# A helical minibinder against a DUF2513 protein

The starting design is a 63-residue minibinder of three helices, all of which touch its target, a DUF2513 domain-containing protein from Enterobacteriaceae.

Target sequence: MSQKNIDRFDEIAGRVFADLYSTFPQPRLLKLVEYVKEEPPQPNFIDNWAKREAGCNFAADTVAWLKEAGFITAGKRTDNGIPNAILTPKGLECLKLTPNSLTASAGKQLSEAAKNGSIELLKGITNQVLSVGVAIACHKIGLS

Starting binder sequence: HSMSPEELAEKILKLFREARKASGPERKRLQAEIVRLFKELEKKDPEMFKEAEKELEEIEASQ

Predicted complex (target, then binder):
């Protein structure tokens, strides 16, 4: 079943946030293969390889965007994934907030949703986290 | 002029090693070229295609 890019992005970003929040302040390796959607095997090695690499590339693009948007810092991609990933002050601030619709911080709720496999909850909380990050940026440049 | 099966297999391995070190659009471009060359090799020399496929599979398994 094909998933829209924005939905896949939200799912991966939420899992990344959950992983980094759960071990903060320890930098960690983001193993890109862990964010790849499970798909039926292809008939031969090269087609399976191409599918897996496309999934890993999408996850890498997601992480790169989170880095450029100021939510995380991380090293260069390696064969094993993206090393030394950690939340920035902006990222941590967004994840510590408790939006009115939640009973706990966004980071805690993402961690529990990731553990439970609650993908729709992951995506919903991720949208709130990213929206908070945009609101923080707008406030700091005096848009009022 | 088109490449021989031996030249195709050699280039596939070179690009594979380069792609493992690349990221972003460069990595995607190299990976697409690898797939294209593999399909050309399959048409030209199915036996060498199977050997190259096995070799890449072994490299991938050593990660």

Binder helix 1 lays F16 against target W49 and pairs R20 with target D79. On helix 2, Q31 and I34 also meet W49, V35 and F38 touch target I46, and R27 and K28 form salt bridges with target E53 and D61. Helix 3 gathers E53, L56, E57 and E60 around target F45. Both chains have a glutamate at position 53, so each is named with its chain.

All structures and binding effects here are computed predictions, with no experimental measurement behind them. Each variant carries one edit to the binder and is compared with the template, the best design up to that point. The template changes only when a variant improves on it.

## Around target F45, I46 and W49

A19M, in helix 1, is predicted to destabilize the complex severely. Alanine here has no steady contact with the target, and the methionine variant cannot be placed with confidence, so there are no new contacts to read. A long, nonpolar chain may be a poor match for the space beside target W49, though that is only a guess.

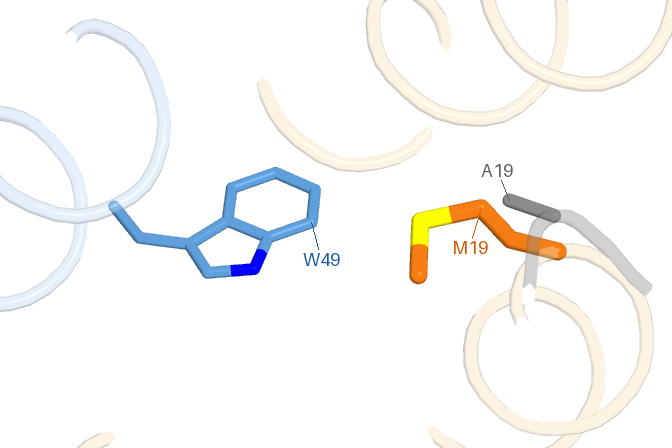
The A19M edit beside target W49, with the old side chain in gray, the new one in orange and target residues in blue. Each close-up shows one of several predicted models, with close polar atoms joined by dashes; the discussion ignores those that don't recur across predictions.

F38Y, in helix 2, is predicted to leave the stability of the complex about where it was. Tyrosine rests against target I46 just as phenylalanine does. The ring is preserved, and the added hydroxyl finds no partner on the target, which may be why it makes so little difference. The template keeps F38.

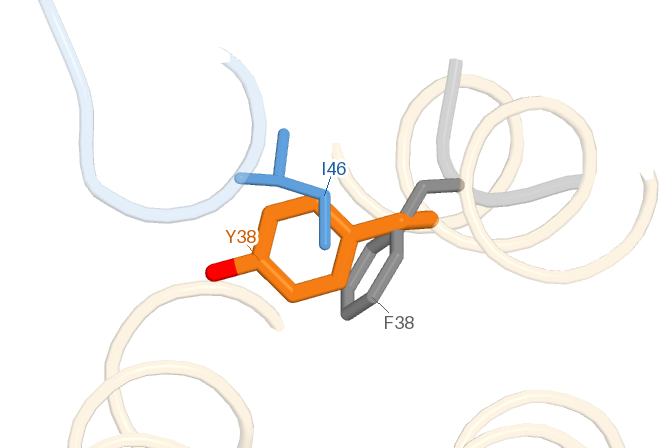
Position 38 with the F38Y edit, next to target I46.

At the same position, F38Q is expected to destabilize the complex greatly. The phenylalanine's contact with target I46 gives way to a model with no reliable binding pose. An isoleucine side chain offers nothing for an amide to hydrogen-bond with, so the likely problem is the loss of a hydrophobic partner for I46.

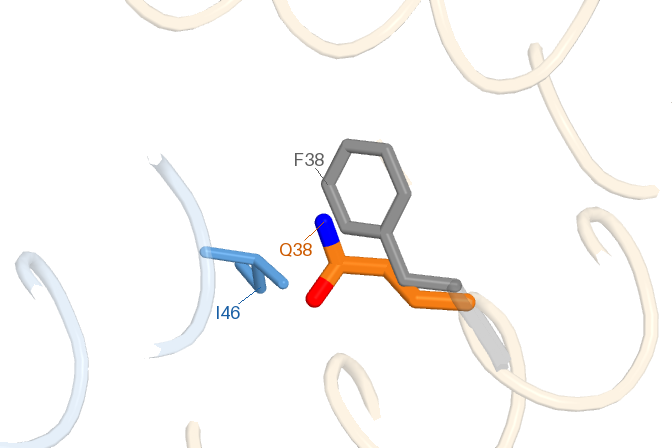
F38Q near target I46, with the variant laid onto the template's pose.

With E53Y, in helix 3, the prediction is a strongly destabilized complex. Binder E53 lies against target F45 and hydrogen-bonds to its backbone, whereas the tyrosine variant settles into no trustworthy pose. A carboxylate is a good acceptor for an exposed backbone NH, and a bulky phenol probably cannot reproduce that arrangement.

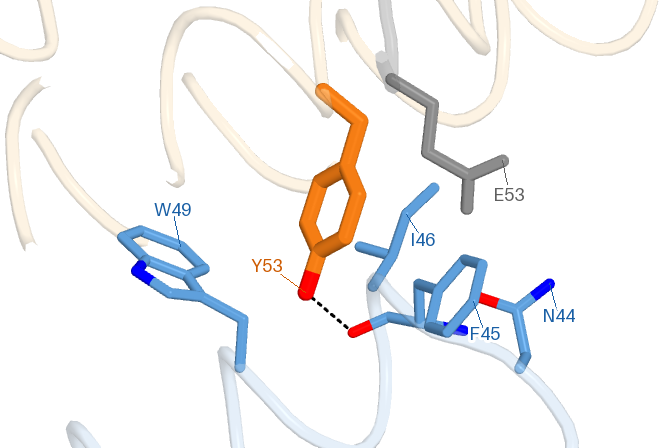
The binder edit E53Y among target N44, F45, I46 and W49.

F38M is predicted to stabilize the complex, and this variant becomes the template. Methionine touches target I46, as phenylalanine did, so the contacts alone do not explain the gain. One reading fits phenylalanine, tyrosine, glutamine and methionine together: the site needs a largely hydrophobic side chain, and a flexible one molds to the branched isoleucine better than a rigid ring.

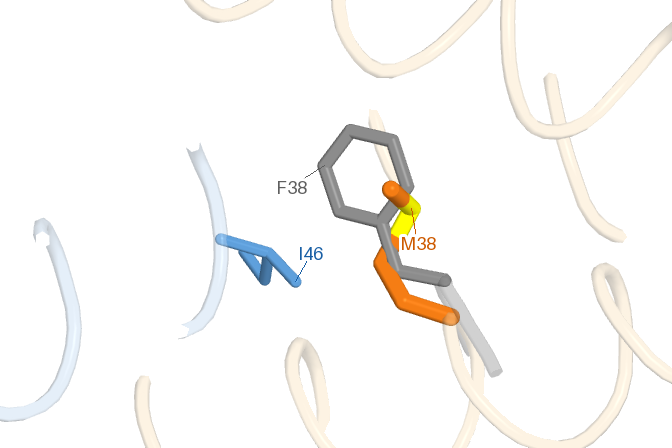
F38M shown with target I46.

E60F, near the end of helix 3, is computed to destabilize the complex sharply. In the template, E60 touches target F45, hydrogen-bonds to W49 and forms a salt bridge with R52, although it also sits near the like charge of target E53. The variant's pose is too uncertain to interpret. Phenylalanine might seem a natural neighbor for two aromatic residues, but it can make neither polar interaction, and those probably matter more here.

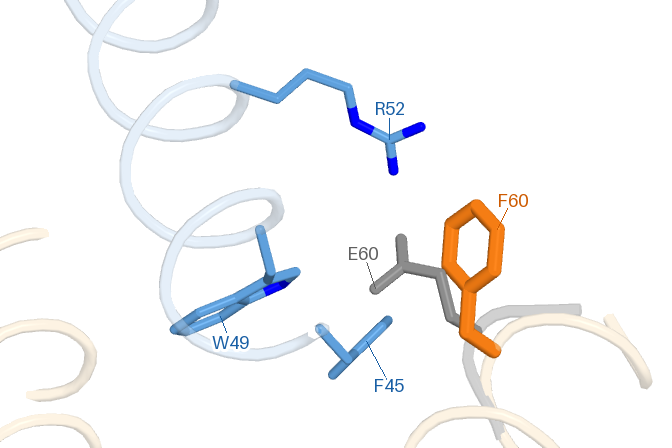
E60F near target F45, W49 and R52, with the variant laid onto the template's pose.

## The target helix from W49 to N57

A19H is predicted to stabilize the complex and is carried forward alongside M38. Where alanine made no lasting contact, histidine leans against target W49 and E53 and hydrogen-bonds to the latter. Its compact polar ring can serve both an aromatic and an acidic neighbor. Methionine cannot offer that hydrogen bond, which suggests that chemistry matters here as well as reach.

The surrounding interface adjusts too. Binder F16 now reaches target F45, R27 gains a salt bridge with target D79, and Q31 trades its hydrogen bond to target E53 for one to the backbone of A50. Binder E60 also no longer sits close to target E53. Any of these shifts may share in the gain.

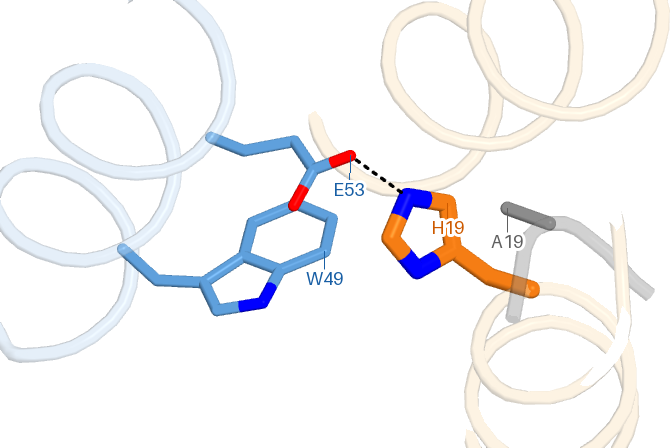
The A19H edit facing target W49 and E53.

For Q31Y, in helix 2, the prediction is a more stable complex, and Y31 joins M38 and H19 in the template. Glutamine touches target W49 and E53 and hydrogen-bonds to N57 and the backbone of A50. Tyrosine gives up the bond to N57, keeps the rest, and also lies against A50 itself. A small residue like alanine leaves room on a helix surface, and the broad ring plausibly covers that room while preserving the backbone hydrogen bond.

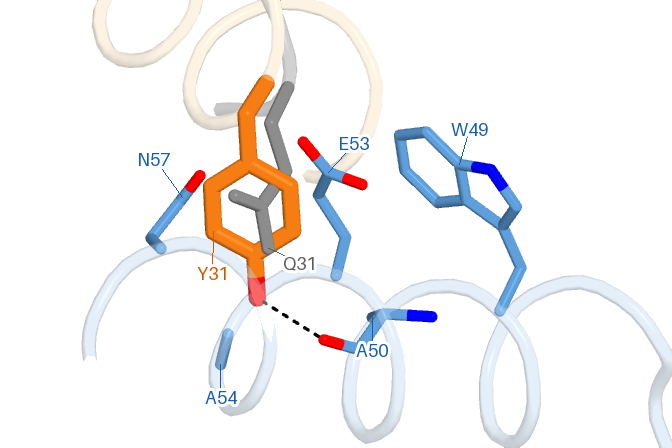
Q31Y along target W49, A50, E53, A54 and N57.

## The target's loops and binder helix 1

S23G, in the loop between binder helices 1 and 2, has no clear predicted effect on the stability of the complex and is not kept. Serine contacts target K76 and R77, while glycine only grazes R77. The salt bridge between binder R20 and target D79 also disappears. Since neither loss shows in the outcome, these contacts at the rim seem to contribute little.

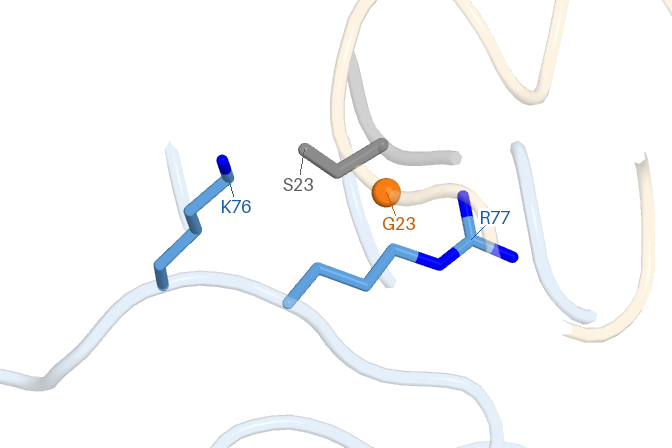
The S23G edit beside target K76 and R77.

E53P is predicted to destabilize the complex heavily. In the current template, binder E53 nestles against target N44, F45 and I46 and hydrogen-bonds to the backbone of both F45 and I46. These residues sit where a target helix begins, a place where backbone NH groups lack partners and an acidic side chain can cap them. Proline retains only the F45 contact, and it may also distort binder helix 3.

The whole binder shifts as well. H19 leaves target W49 and gains a hydrogen bond to N57, and S23 loses target R77. R20 swaps target D79 for target E53 and ends up near the positive charge of R77.

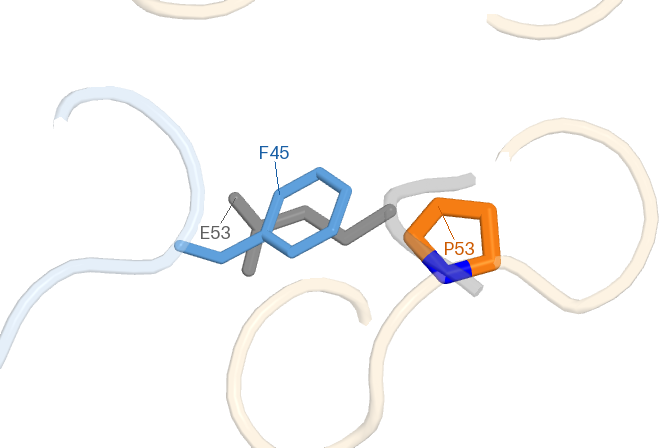
The binder edit E53P at target F45, with the template laid onto the variant's pose.

L13I, in helix 1, is expected to neither stabilize nor destabilize the complex appreciably. Neither leucine nor isoleucine makes steady contact with the target from this position. The swap keeps size and hydrophobicity, and the binder appears to absorb the change in shape. L13 stays.

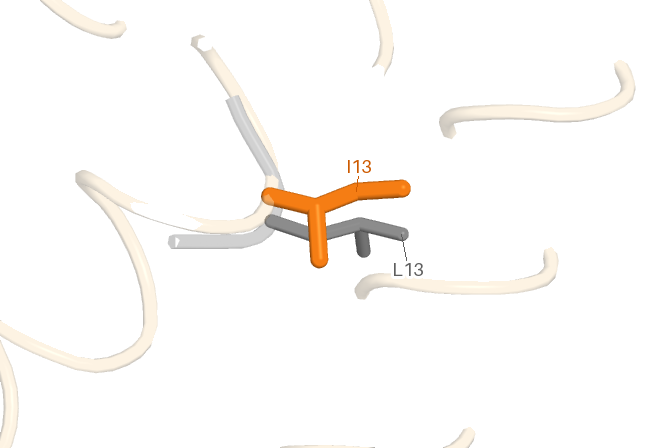
The L13I edit, with no target residue close enough to be drawn.

R20K also leaves the predicted stability essentially unchanged, so the template retains arginine. Lysine makes the same contact and salt bridge with target D79. Either positive side chain apparently serves, which agrees with the hint from S23G that this pairing is not critical.

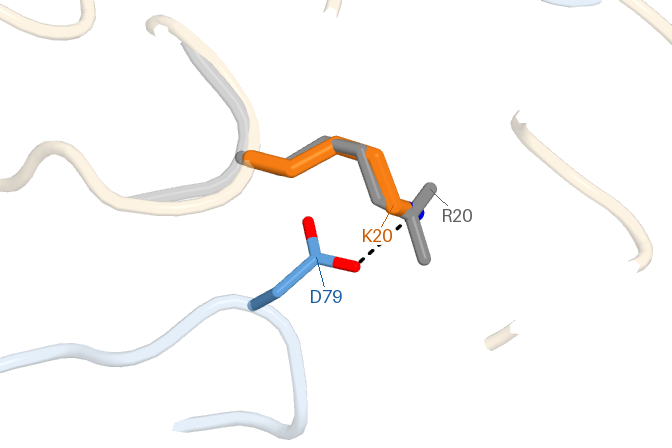
R20K opposite target D79.

## Helix 3 and the middle of the interface

E57F, in helix 3, makes no appreciable difference to the computed stability of the complex and is set aside. Glutamate and phenylalanine both lie against target F45. Putting a ring beside a ring brings no evident reward, perhaps because this position only borders F45 and remains partly exposed to solvent.

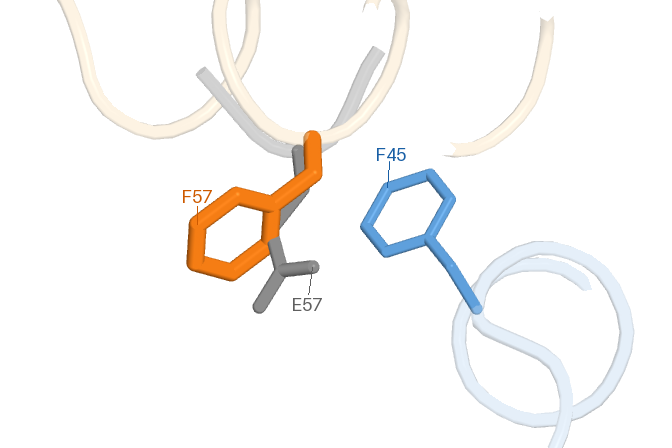
The binder edit E57F next to target F45.

With L56E, the complex is predicted to be about as stable as before, and the template keeps leucine. Glutamate maintains the contact with target F45, presumably through its methylene groups. Elsewhere, binder E60 regains a hydrogen bond to target W49, while binder F49 and E53 lose touch with target N44 and R20 loses its salt bridge to D79. Position 56 seems not to require a fully hydrophobic residue.

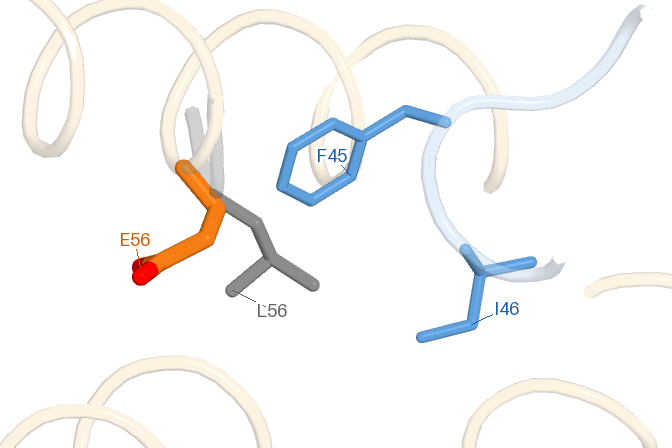
L56E shown with target F45 and I46.

R27K, in helix 2, is predicted to destabilize the complex by a wide margin. Arginine forms salt bridges with both target E53 and D79 and lies along target R77 despite their shared charge. Lysine only brushes these residues. The R20 salt bridge, the contact of binder F49 with target N44, and the hydrogen bond from binder E53 to the F45 backbone are lost too.

The same substitution is harmless at position 20, where there is a single acid to reach. Here, arginine's longer reach and broad guanidinium group are probably needed to span the two acids.

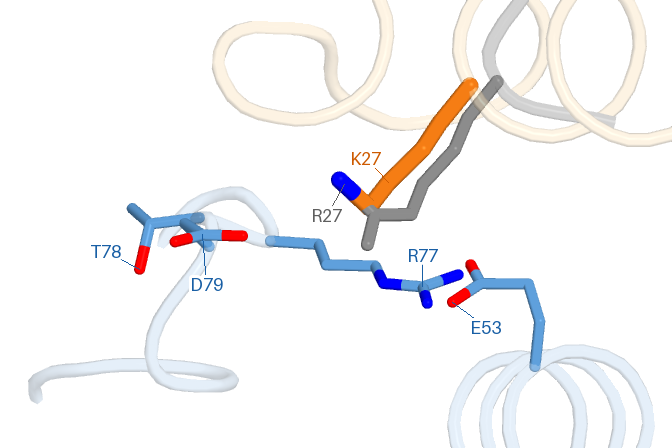
R27K among target E53, R77, T78 and D79.

L56I is computed to destabilize the complex drastically. Leucine sits against target F45, but the isoleucine variant has no dependable pose, so contacts cannot show why. Hydrophobicity is an unlikely explanation, given that glutamate is tolerated. Isoleucine, unlike leucine and glutamate, branches right next to the backbone, which may crowd this spot or strain the helix.

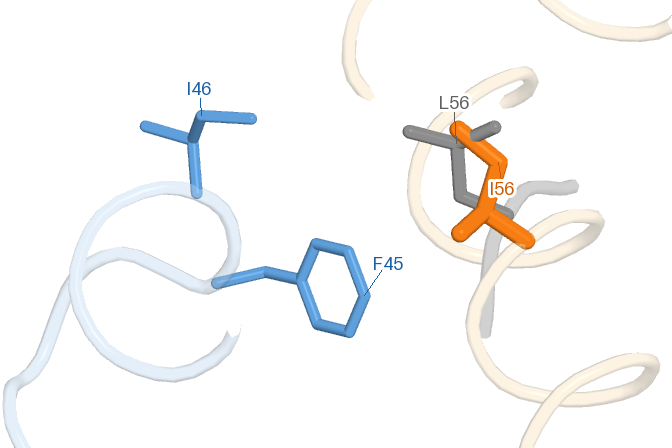
The L56I edit near target F45 and I46.

Y31D is predicted to destabilize the complex, and tyrosine stays. Aspartate still touches target W49 and E53 and picks up the hydrogen bond to N57 that glutamine once made. However, it loses both the contact with A50 and the bond to its backbone, and it brings a negative charge close to target E53. Binder E53 also slips away from target I46. Reduced coverage and charge repulsion probably outweigh the recovered bond.

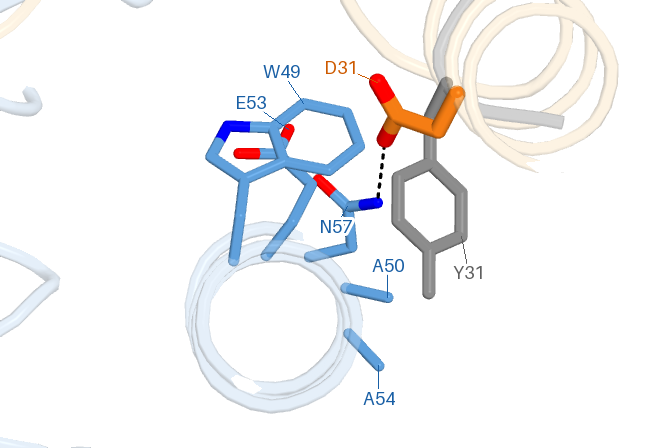
Y31D along target W49, A50, E53, A54 and N57.

For E53K, the prediction is a greatly destabilized complex. The binder glutamate's hydrogen bonds to the backbone of target F45 and I46 have no counterpart in the variant, whose placement is unresolved. Lysine's ammonium group cannot accept such bonds, and its charge is ill suited to the start of a helix. Tyrosine, proline and lysine are very different residues, so their shared outcome points to the missing carboxylate.

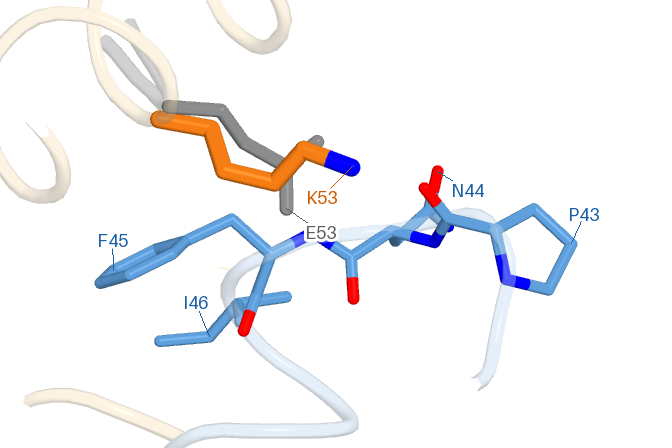
The binder edit E53K near target P43, N44, F45 and I46, with the variant laid onto the template's pose.

## What this target wants from a binder

The best design overall carries A19H, Q31Y and F38M. Together these edits are predicted to stabilize the complex greatly relative to the starting design, and the interface is modelled with confidence.

Final binder sequence: HSMSPEELAEKILKLFREHRKASGPERKRLYAEIVRLMKELEKKDPEMFKEAEKELEEIEASQ

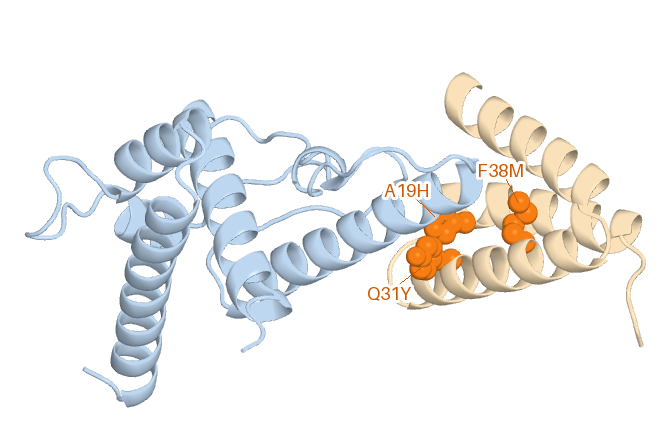
The whole final complex, with the target in pale blue, the binder in pale orange and the side chains that differ from the start as orange spheres.

The predictions favor a binder that surrounds target F45, I46 and W49 while satisfying the polar groups beside them. At binder position 38, they favor a flexible hydrophobic side chain against I46. At 19 and 31, they favor rings that can also hydrogen-bond: histidine between target W49 and E53, and tyrosine over W49 and A50. Binder F16 and I34 add to the cover of W49, and K28 pairs with target D61, but these positions are untested.

The predictions also favor keeping three charged binder residues. E53 caps the target backbone at F45 and I46, R27 spans target E53 and D79, and E60 pairs with target R52. Positions 13, 20, 23 and 57 each tolerate the one substitution tried, and 56 accepts leucine or glutamate.

The changes to avoid, on these computed results, are replacing binder E53, exchanging R27 for lysine or E60 for phenylalanine, and placing methionine at 19, aspartate at 31, glutamine at 38 or isoleucine at 56. Even a conservative swap can be costly when a position depends on the reach or shape of its side chain.